Researcher: The target is an ArnR1-like winged helix-turn-helix domain-containing protein from the TACK group: MVETEERFIRSHRSQIDIIADVLRETAGGAKKTQIMYGCNLSFRQLQTYLSLLLDRGLLRKVSEKEKGRDPRFFKTTSKGQSLLRAYDRLKGLMTA

The starting binder is a nanobody, numbered sequentially along its chain: QVQLVESGGGSVQAGGSLRLSCAASGVTSSISDMGWFRQAPGKQREFVAAIDVGGGDTYYADSVKGRFTITRDNAKNTMYLQMDSLKPEDTAVYYCNALVSPSRFSSYRYWGQGTQVTVSS

Folding the sequences together gives this model.
Amino acid sequence: MVETEERFIRSHRSQIDIIADVLRETAGGAKKTQIMYGCNLSFRQLQTYLSLLLDRGLLRKVSEKEKGRDPRFFKTTSKGQSLLRAYDRLKGLMTA
Amino acid sequence: QVQLVESGGGSVQAGGSLRLSCAASGVTSSISDMGWFRQAPGKQREFVAAIDVGGGDTYYADSVKGRFTITRDNAKNTMYLQMDSLKPEDTAVYYCNALVSPSRFSSYRYWGQGTQVTVSS
């Protein structure tokens, strides 16, 4: 029931749904290709959302000196986590 | 709506080369990207290479960069993976995939059946 509604929403995703998917995928850090395949994005969509999320401070690039060791990794910021929590709360109200 | 067929797998000695093909058929006009993953026995499926159909940009896993080259023939809807300087650790089943995006709100990723690549030392 809840899974069915979530599955239906995912087949036709709005911009905020995609943002939440990316922030969830990158919570522990992810490379571009992991985001692309994990969030089912095209290369063009990936570039668009990475630019948006980096510009808004919802996502950050992982530095070479961090655990992860690869500067191509992206990680959800504290602000991004807050957005994701608000999104989940909103979706919870829509399914009740 | 899209079928993907891999070919070109086989056995080769270390240092050798193979060329994989992935032919797409069906409703192919909405394919936005294509790529390769591989899976060795007992391991998780891992990314190998990808190509953006529109722009032609390519991406490679660190483990294959400089040895593998992905290309696409738009006229034939066929993607290729040229694999040079093969190592035993490249032994795996190689799967092609394609993202079909008929609109910016709907997309689905199709996977092929896989083709075995075996590299002996």
């Amino acid at each position: 029931m809840v899974e069915t509604e979530e599955r239906f929403i995912r087949s036709h995703r709005s911009q905020i749904d995609i943002i939440a998917d990316v922030l969830r995928e990158t919570a522990g850090g992810a490379k571009k290709t992991q985001i692309m395949y994990g969030c089912n994005l095209s290369f063009r969509q990936l570039q668009t959302y990475l630019s948006l999320l980096l510009d808004r401070g919802l996502l950050r690039k992982v530095s070479e000196k961090e655990k992860g060791r690869d500067p191509r990794f992206f990680k959800t910021t504290s602000k991004g986590q807050s957005l994701l929590r608000a999104y989940d709360r909103l979706k919870g109200l829509m399914t009740a | 709506q899209v079928q993907l067929v891999e070919s070109g797998g086989g056995s080769v000695q270390a240092g050798g080369s193979l060329r994989l093909s992935c032919a797409a058929s069906g409703v192919t006009s909405s394919i936005s990207d294509m790529g390769w993953f591989r899976q060795a026995p007992g391991k998780q499926r891992e990314f190998v290479a990808a190509i953006d159909v529109g722009g032609g940009d390519t991406y490679y896993a660190d483990s294959v960069k400089g040895r593998f080259t992905i290309t696409r023939d738009n006229a034939k809807n066929t993607m290729y993976l040229q694999m040079d300087s093969l190592k035993p650790e490249d032994t795996a089943v190689y799967y092609c995939n394609a993202l079909v995006s008929p609109s910016r709100f709907s997309s689905y990723r199709y996977w092929g059946q896989g083709t075995q690549v075996t590299v002996s030392s």

What does the site look like?

Modeller: The target presents strand residues F8 to H12, a loop from N40 to S42, and helices bearing T33, Y37, F43, R44 and Q45. The nanobody's framework F37 and F47 rest on target Y37, its CDR1 and CDR2 gather around target F43, and its CDR3 reaches the loop. All structures and binding effects here are computed, not measured. Each design adds substitutions to the template, the best binder so far.

Researcher: What is the net effect of Y59F+L99G on binding?

Modeller: A predicted gain, so this becomes the template. In CDR2, F59 keeps tyrosine's contact with target F43 and adds target T33. In CDR3, glycine gives up leucine's packing along the target's N40 loop. The pose shifts, letting binder S32 and S101 form hydrogen bonds. Removing bulk may allow closer seating, but neither substitution can be credited alone.

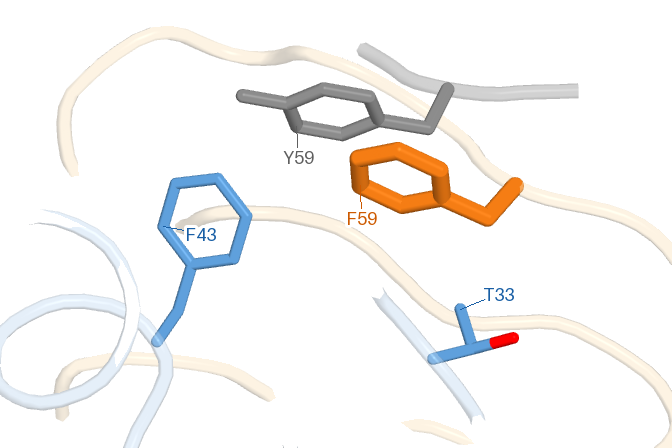
Y59F beside target T33 and F43, with the old side chain gray, the new one orange and target residues blue. Here and below, any dashes link polar atoms that lie close in one sampled model; the discussion ignores those that don't recur across predictions.

Researcher: Would you expect S32D+S106T to help the binder engage?

Modeller: Yes, it should help, and both carry forward. In CDR1, S32 hydrogen-bonds to the backbone of target F43 and R44, whereas D32 bonds to target S42 and forms a salt bridge with R44. CDR3 position 106 only brushes the target with either residue. Charge pairing is the likelier explanation, though it isn't isolated.

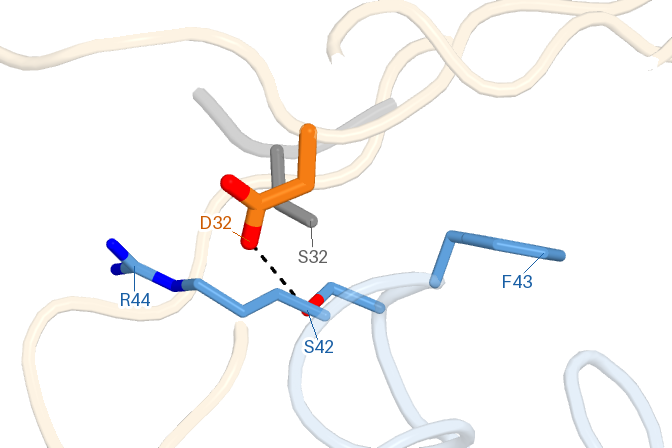
S32D with target S42, F43 and R44.

Researcher: Is binding preserved, improved or reduced by F105Q?

Modeller: Improved in the prediction, and Q105 joins the template. The CDR3 phenylalanine leans on target Q15, while glutamine lies against target R13 and S14 and hydrogen-bonds to R13's backbone. Binder S107 now pairs backbones with target S11, and binder Y108 engages target F8 and R10. A polar side chain seems to help CDR3 settle along the strand.

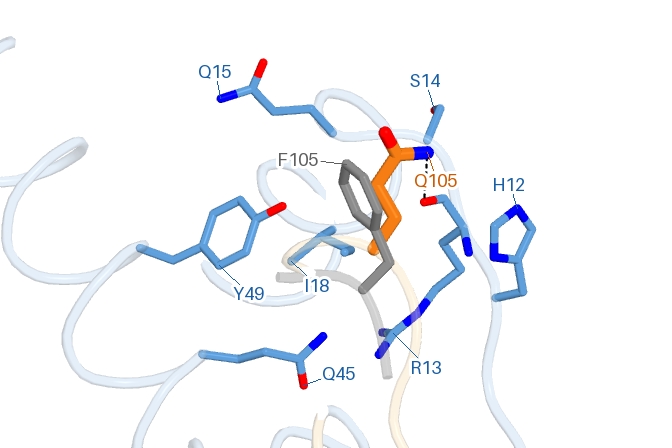
F105Q near target R13, S14 and Q15.

Researcher: Does S107N+R109L bind less well than the template?

Modeller: Yes, far less well by prediction, so the template stays. In CDR3, S107 bonds to the backbones of target S11 and N40. R109 pairs with target I9, rests on Y37 and bonds to L41's backbone. The variant has no reliable pose. Leucine lacks arginine's hydrogen-bonding tip, which may matter, but either substitution could be responsible.

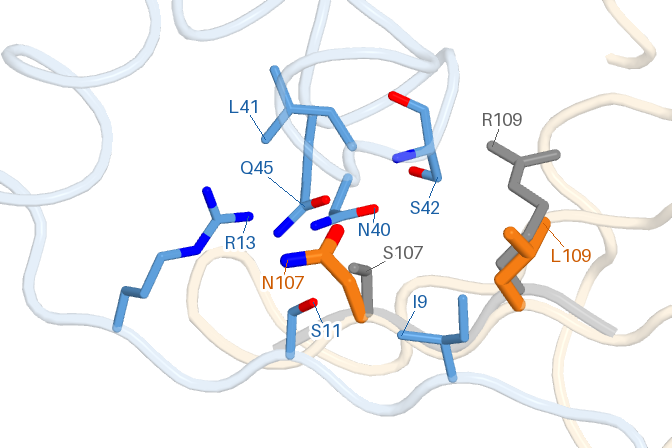
S107N+R109L laid onto the template's pose, near target I9, S11, N40 and L41.

Researcher: What does F59D+R109W do to binding?

Modeller: Decline, predicted to be steep, with no dependable pose. Aspartate removes the ring lying against target K32, T33 and F43, and tryptophan replaces arginine's flexible reach with a rigid bulk. Either could disrupt the interface.

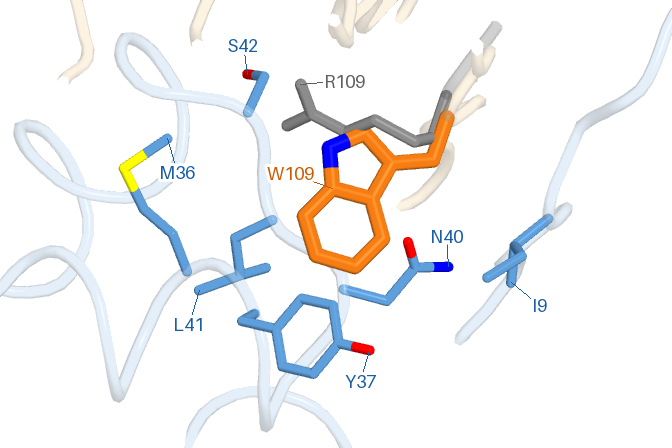
R109W near target I9, Y37 and L41.

Researcher: What is the net effect of Q105S+T106S?

Modeller: A predicted loss. S105 only skims target R13, and position 106 trades its hydrogen bond to target H12 for a backbone bond to Q45. Binder Y108 and R109 also lose bonds to target R10 and I9. The smaller side chains apparently hold CDR3 less firmly against the strand.

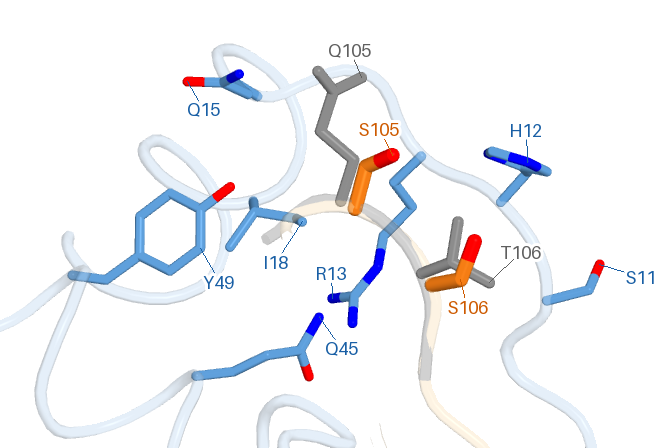
Q105S+T106S near target H12, R13 and Q45.

Researcher: Should G35S+D52K help engagement?

Modeller: No, it is expected to hinder it. In CDR1, serine adds a hydrogen bond to target Y37, which glycine only grazes. In CDR2, lysine contacts target F43 as aspartate does. These contacts don't explain the loss.

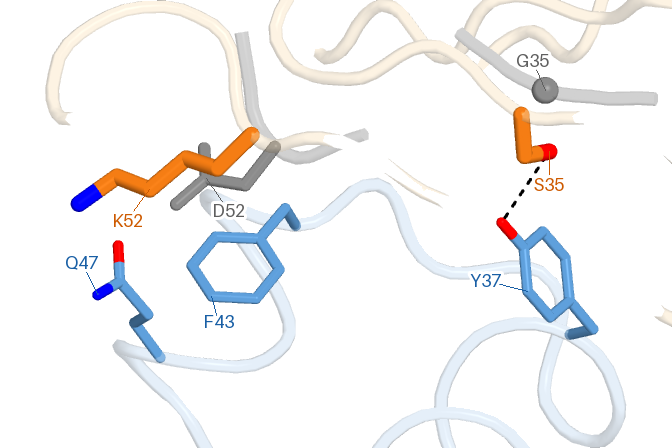
G35S+D52K with target Y37, F43 and Q47.

Researcher: Does D32L+T106Y preserve, improve or reduce binding?

Modeller: It sharply reduces predicted binding, and no pose is convincing. Leucine cannot reproduce D32's salt bridge to target R44 or its bond to S42. Tyrosine may also be too large where threonine bonds to target H12.

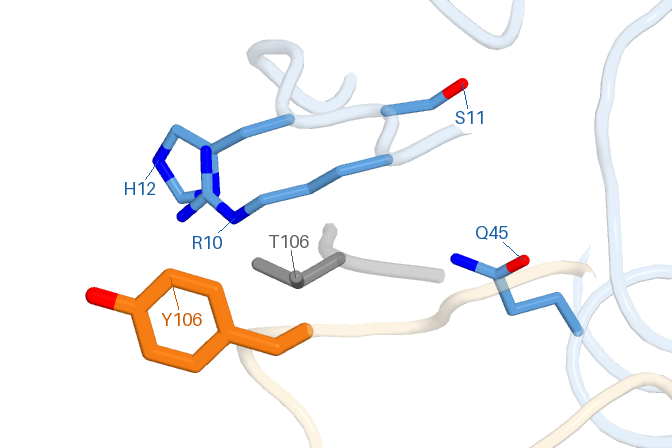
T106Y laid onto the template's pose, near target S11, H12 and Q45.

Researcher: Does Y110W bind less well than the template?

Modeller: No, about as well in the model, and the template keeps tyrosine. At this end of CDR3, both rings lie against target F8, so either aromatic seems adequate.

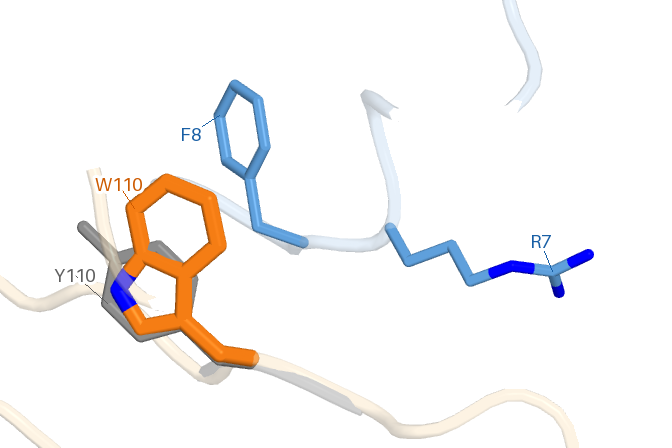
Y110W beside target R7 and F8.

Researcher: And a verdict on the effect of Y110D?

Modeller: Decline, and a large predicted one, leaving no trustworthy pose. Aspartate puts a small charged group where a ring meets target F8. Since tryptophan is tolerated, that nonpolar contact probably matters.

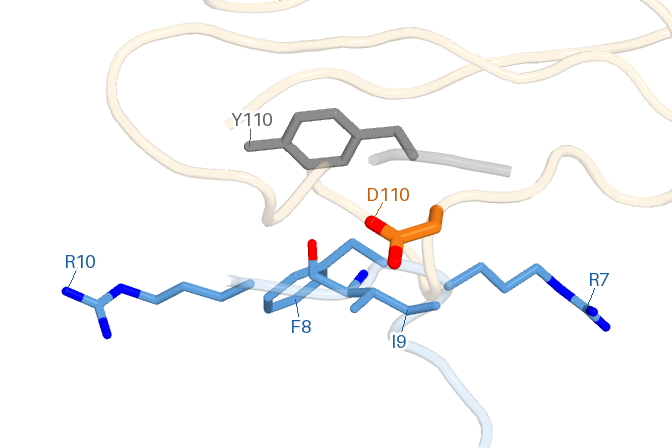
Y110D laid onto the template's pose, near target R7, F8, I9 and R10.

Researcher: What net effect does D52E+S107G have?

Modeller: A loss in predicted binding. E52 still contacts target F43, but G107 loses serine's bonds to target S11 and N40, and binder Q105 lets go of target R13. Glycine may leave CDR3 too flexible, although D52E could contribute.

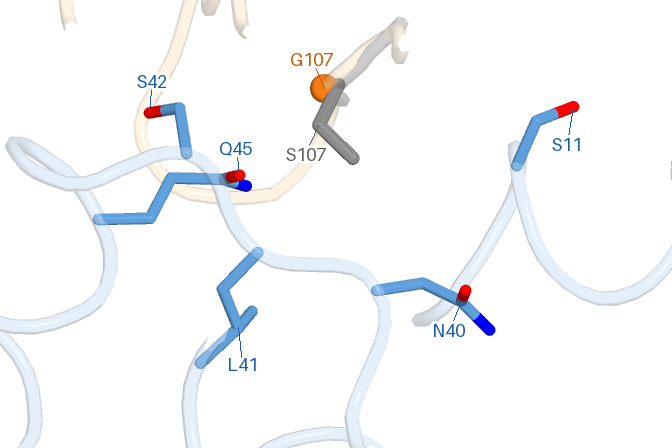
S107G near target S11, N40 and Q45.

Researcher: Would you expect S30I+S107E to help?

Modeller: No, it should hinder engagement badly, and the pose becomes uncertain. CDR1's S30 only brushes target R44, while S107 links the target's strand and loop. A long, charged glutamate there is the more plausible cause, but isoleucine isn't cleared.

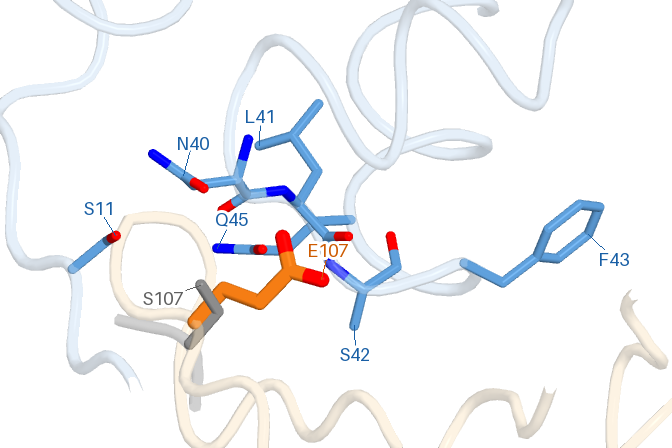
S107E laid onto the template's pose, near target S11, N40 and S42.

Researcher: Is binding preserved, improved or reduced with D32W?

Modeller: Greatly reduced, the prediction says, with no credible pose. Tryptophan removes the charge facing target R44 and adds bulk beside target S42. This lone substitution suggests that the position suits a small polar residue.

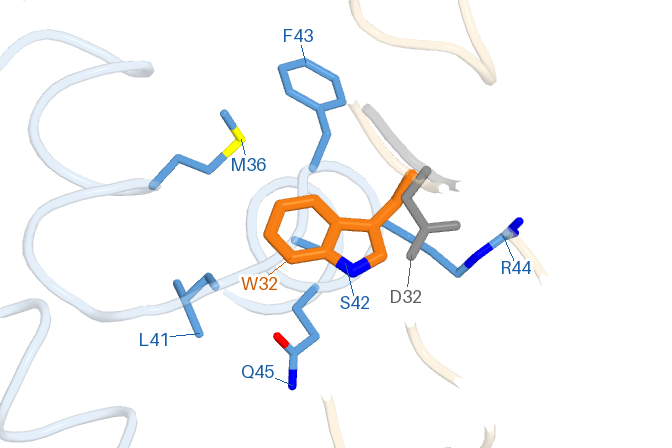
D32W laid onto the template's pose, near target S42, F43 and R44.

Researcher: Is S101R+R104Y a weaker binder than the template?

Modeller: Yes, much weaker as modelled. In CDR3, R101 loses serine's bond to target S42 and brings positive charge close to target R44, whose salt bridge with binder D32 disappears. Y104 only grazes target Q45, whereas arginine rests on target T48 and bonds through its backbone to Q45 and Y49. Repulsion and lost contacts may both count.

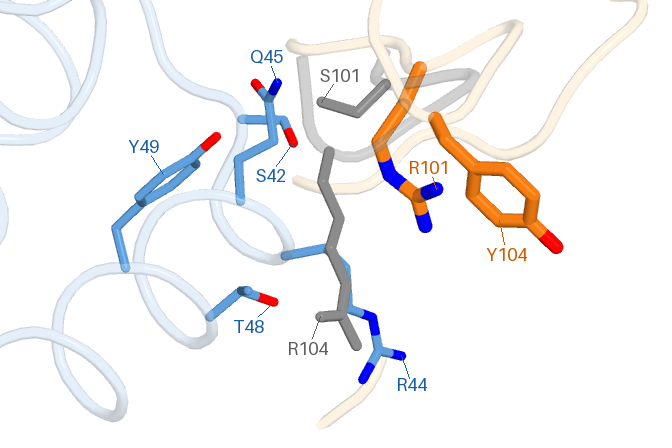
S101R+R104Y with target S42, R44, Q45, T48 and Y49.

Researcher: How would you sum up S101H+S107W?

Modeller: Decline, computed to be severe. H101 keeps the bond to target S42 but loses the packing on Q45. W107 presses on target L41 and S42 instead of bonding to S11 and N40, and binder D32 loses its hold on S42. The larger rings may crowd this loop.

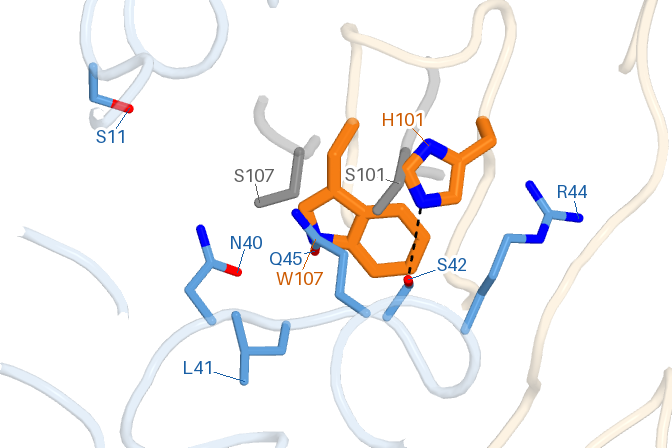
S101H+S107W near target S11, N40, L41 and S42.

Researcher: What is the net effect of S107N by itself?

Modeller: A predicted loss, despite added contacts. Asparagine retains serine's bonds, adds others to target S11 and N40, and packs on L41 and S42. However, binder D32 loses its bond to target S42, and binder Y108 leaves target R10. Even modest growth seems to disturb the neighbours. The drop is milder than with S107N+R109L, implicating R109L in that design.

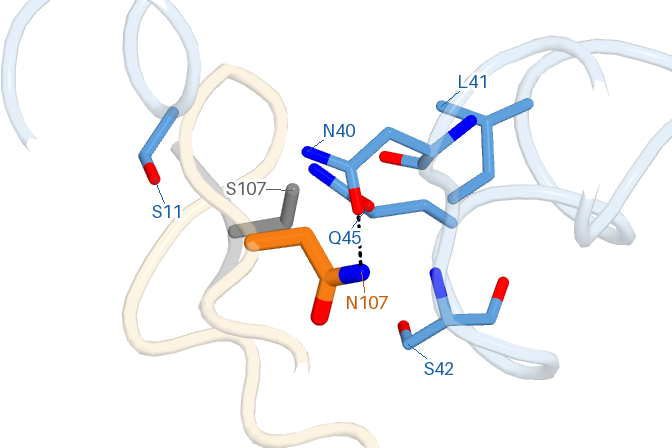
S107N with target S11, N40, L41 and S42.

Researcher: Should S103I+R104Q help the binder engage?

Modeller: No, a large setback is expected. In CDR3, S103 only brushes target Q45, but R104 engages target Q45, T48 and Y49. Neither replacement keeps a stable contact, and the backbone pairing with target S11 and R13 goes too. This stretch may support the shape of CDR3.

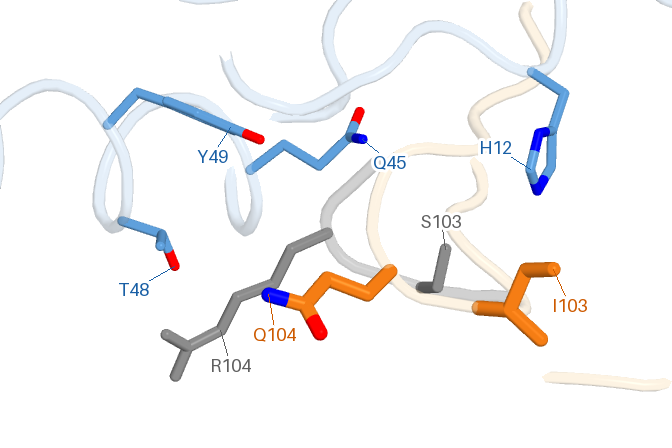
S103I+R104Q near target Q45, T48 and Y49.

Researcher: Does S103Q+T106R preserve, improve or reduce binding?

Modeller: It reduces it, by prediction. R106 bonds to target H12 as threonine does, but Q103 finds no lasting partner. Binder R104 and Q105 lose their bonds to target Y49 and R13, so the longer side chains may distort CDR3.

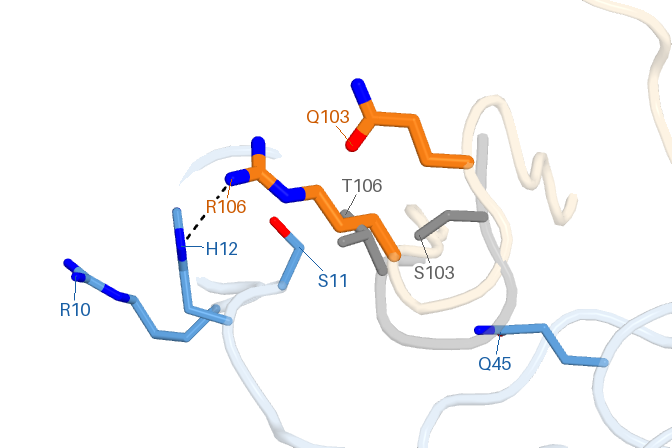
S103Q+T106R near target H12 and Q45.

Researcher: Does F59W+G99Q bind less well than the template?

Modeller: Yes, far less well in the model. W59 retains target K32 and F43 but loses T33, and Q99 packs on target S42, which glycine hardly reaches. The pose shifts, and binder D32 loses its bonds to target S42 and R44. Added bulk at either position may undo the earlier seating.

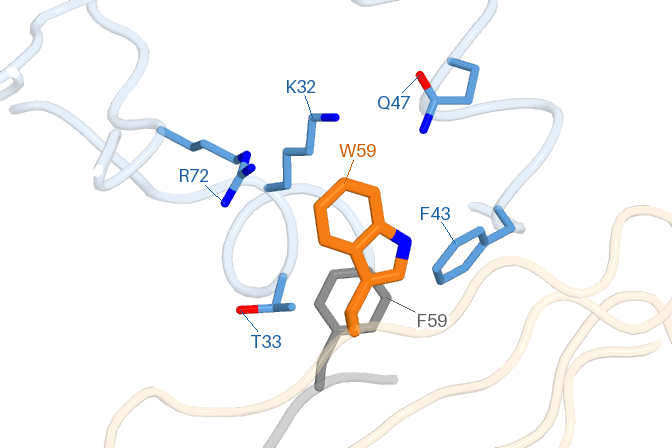
F59W with target K32, T33 and F43.

Researcher: Which design comes out best?

Modeller: The template carrying S32D+Y59F+L99G+F105Q+S106T. Its modelled interface is confident, and it is predicted to bind far better than the starting nanobody.

Its sequence is: QVQLVESGGGSVQAGGSLRLSCAASGVTSSIDDMGWFRQAPGKQREFVAAIDVGGGDTFYADSVKGRFTITRDNAKNTMYLQMDSLKPEDTAVYYCNAGVSPSRQTSYRYWGQGTQVTVSS

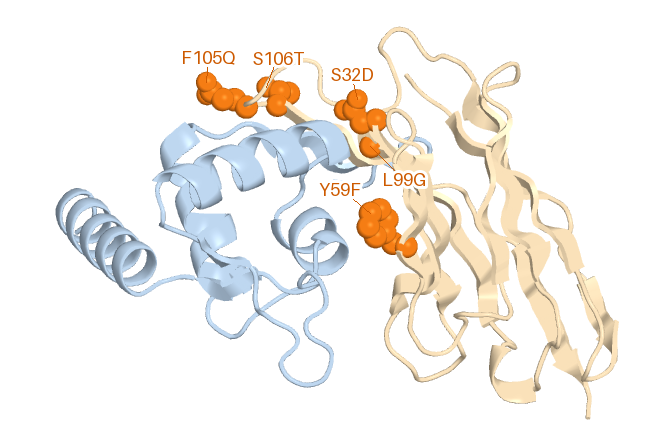
The final complex, with the target pale blue, the binder pale orange and side chains that differ from the start as orange spheres.

Researcher: What does this target want from a binder?

Modeller: The predictions favor a CDR3 that pairs its backbone with the target's strand and adjoining R13. That goes with glutamine at binder position 105, a small serine at 107, arginine at 109, and tyrosine or tryptophan at 110 against target F8. They also favor aspartate at binder 32, facing target S42 and R44. Binder F37, F47 and F59 cover the patch around target T33, Y37 and F43, though F37 and F47 are never varied.

Binder F59, G99, S101, S103, R104 and T106 look worth keeping, on weaker evidence because they change only in pairs. The predictions argue against bulk at binder 32 or 107, glycine at 107, aspartate at 110, and probably positive charge near target R44. An added contact seems to be a poor trade when it displaces the hydrogen bonds around it.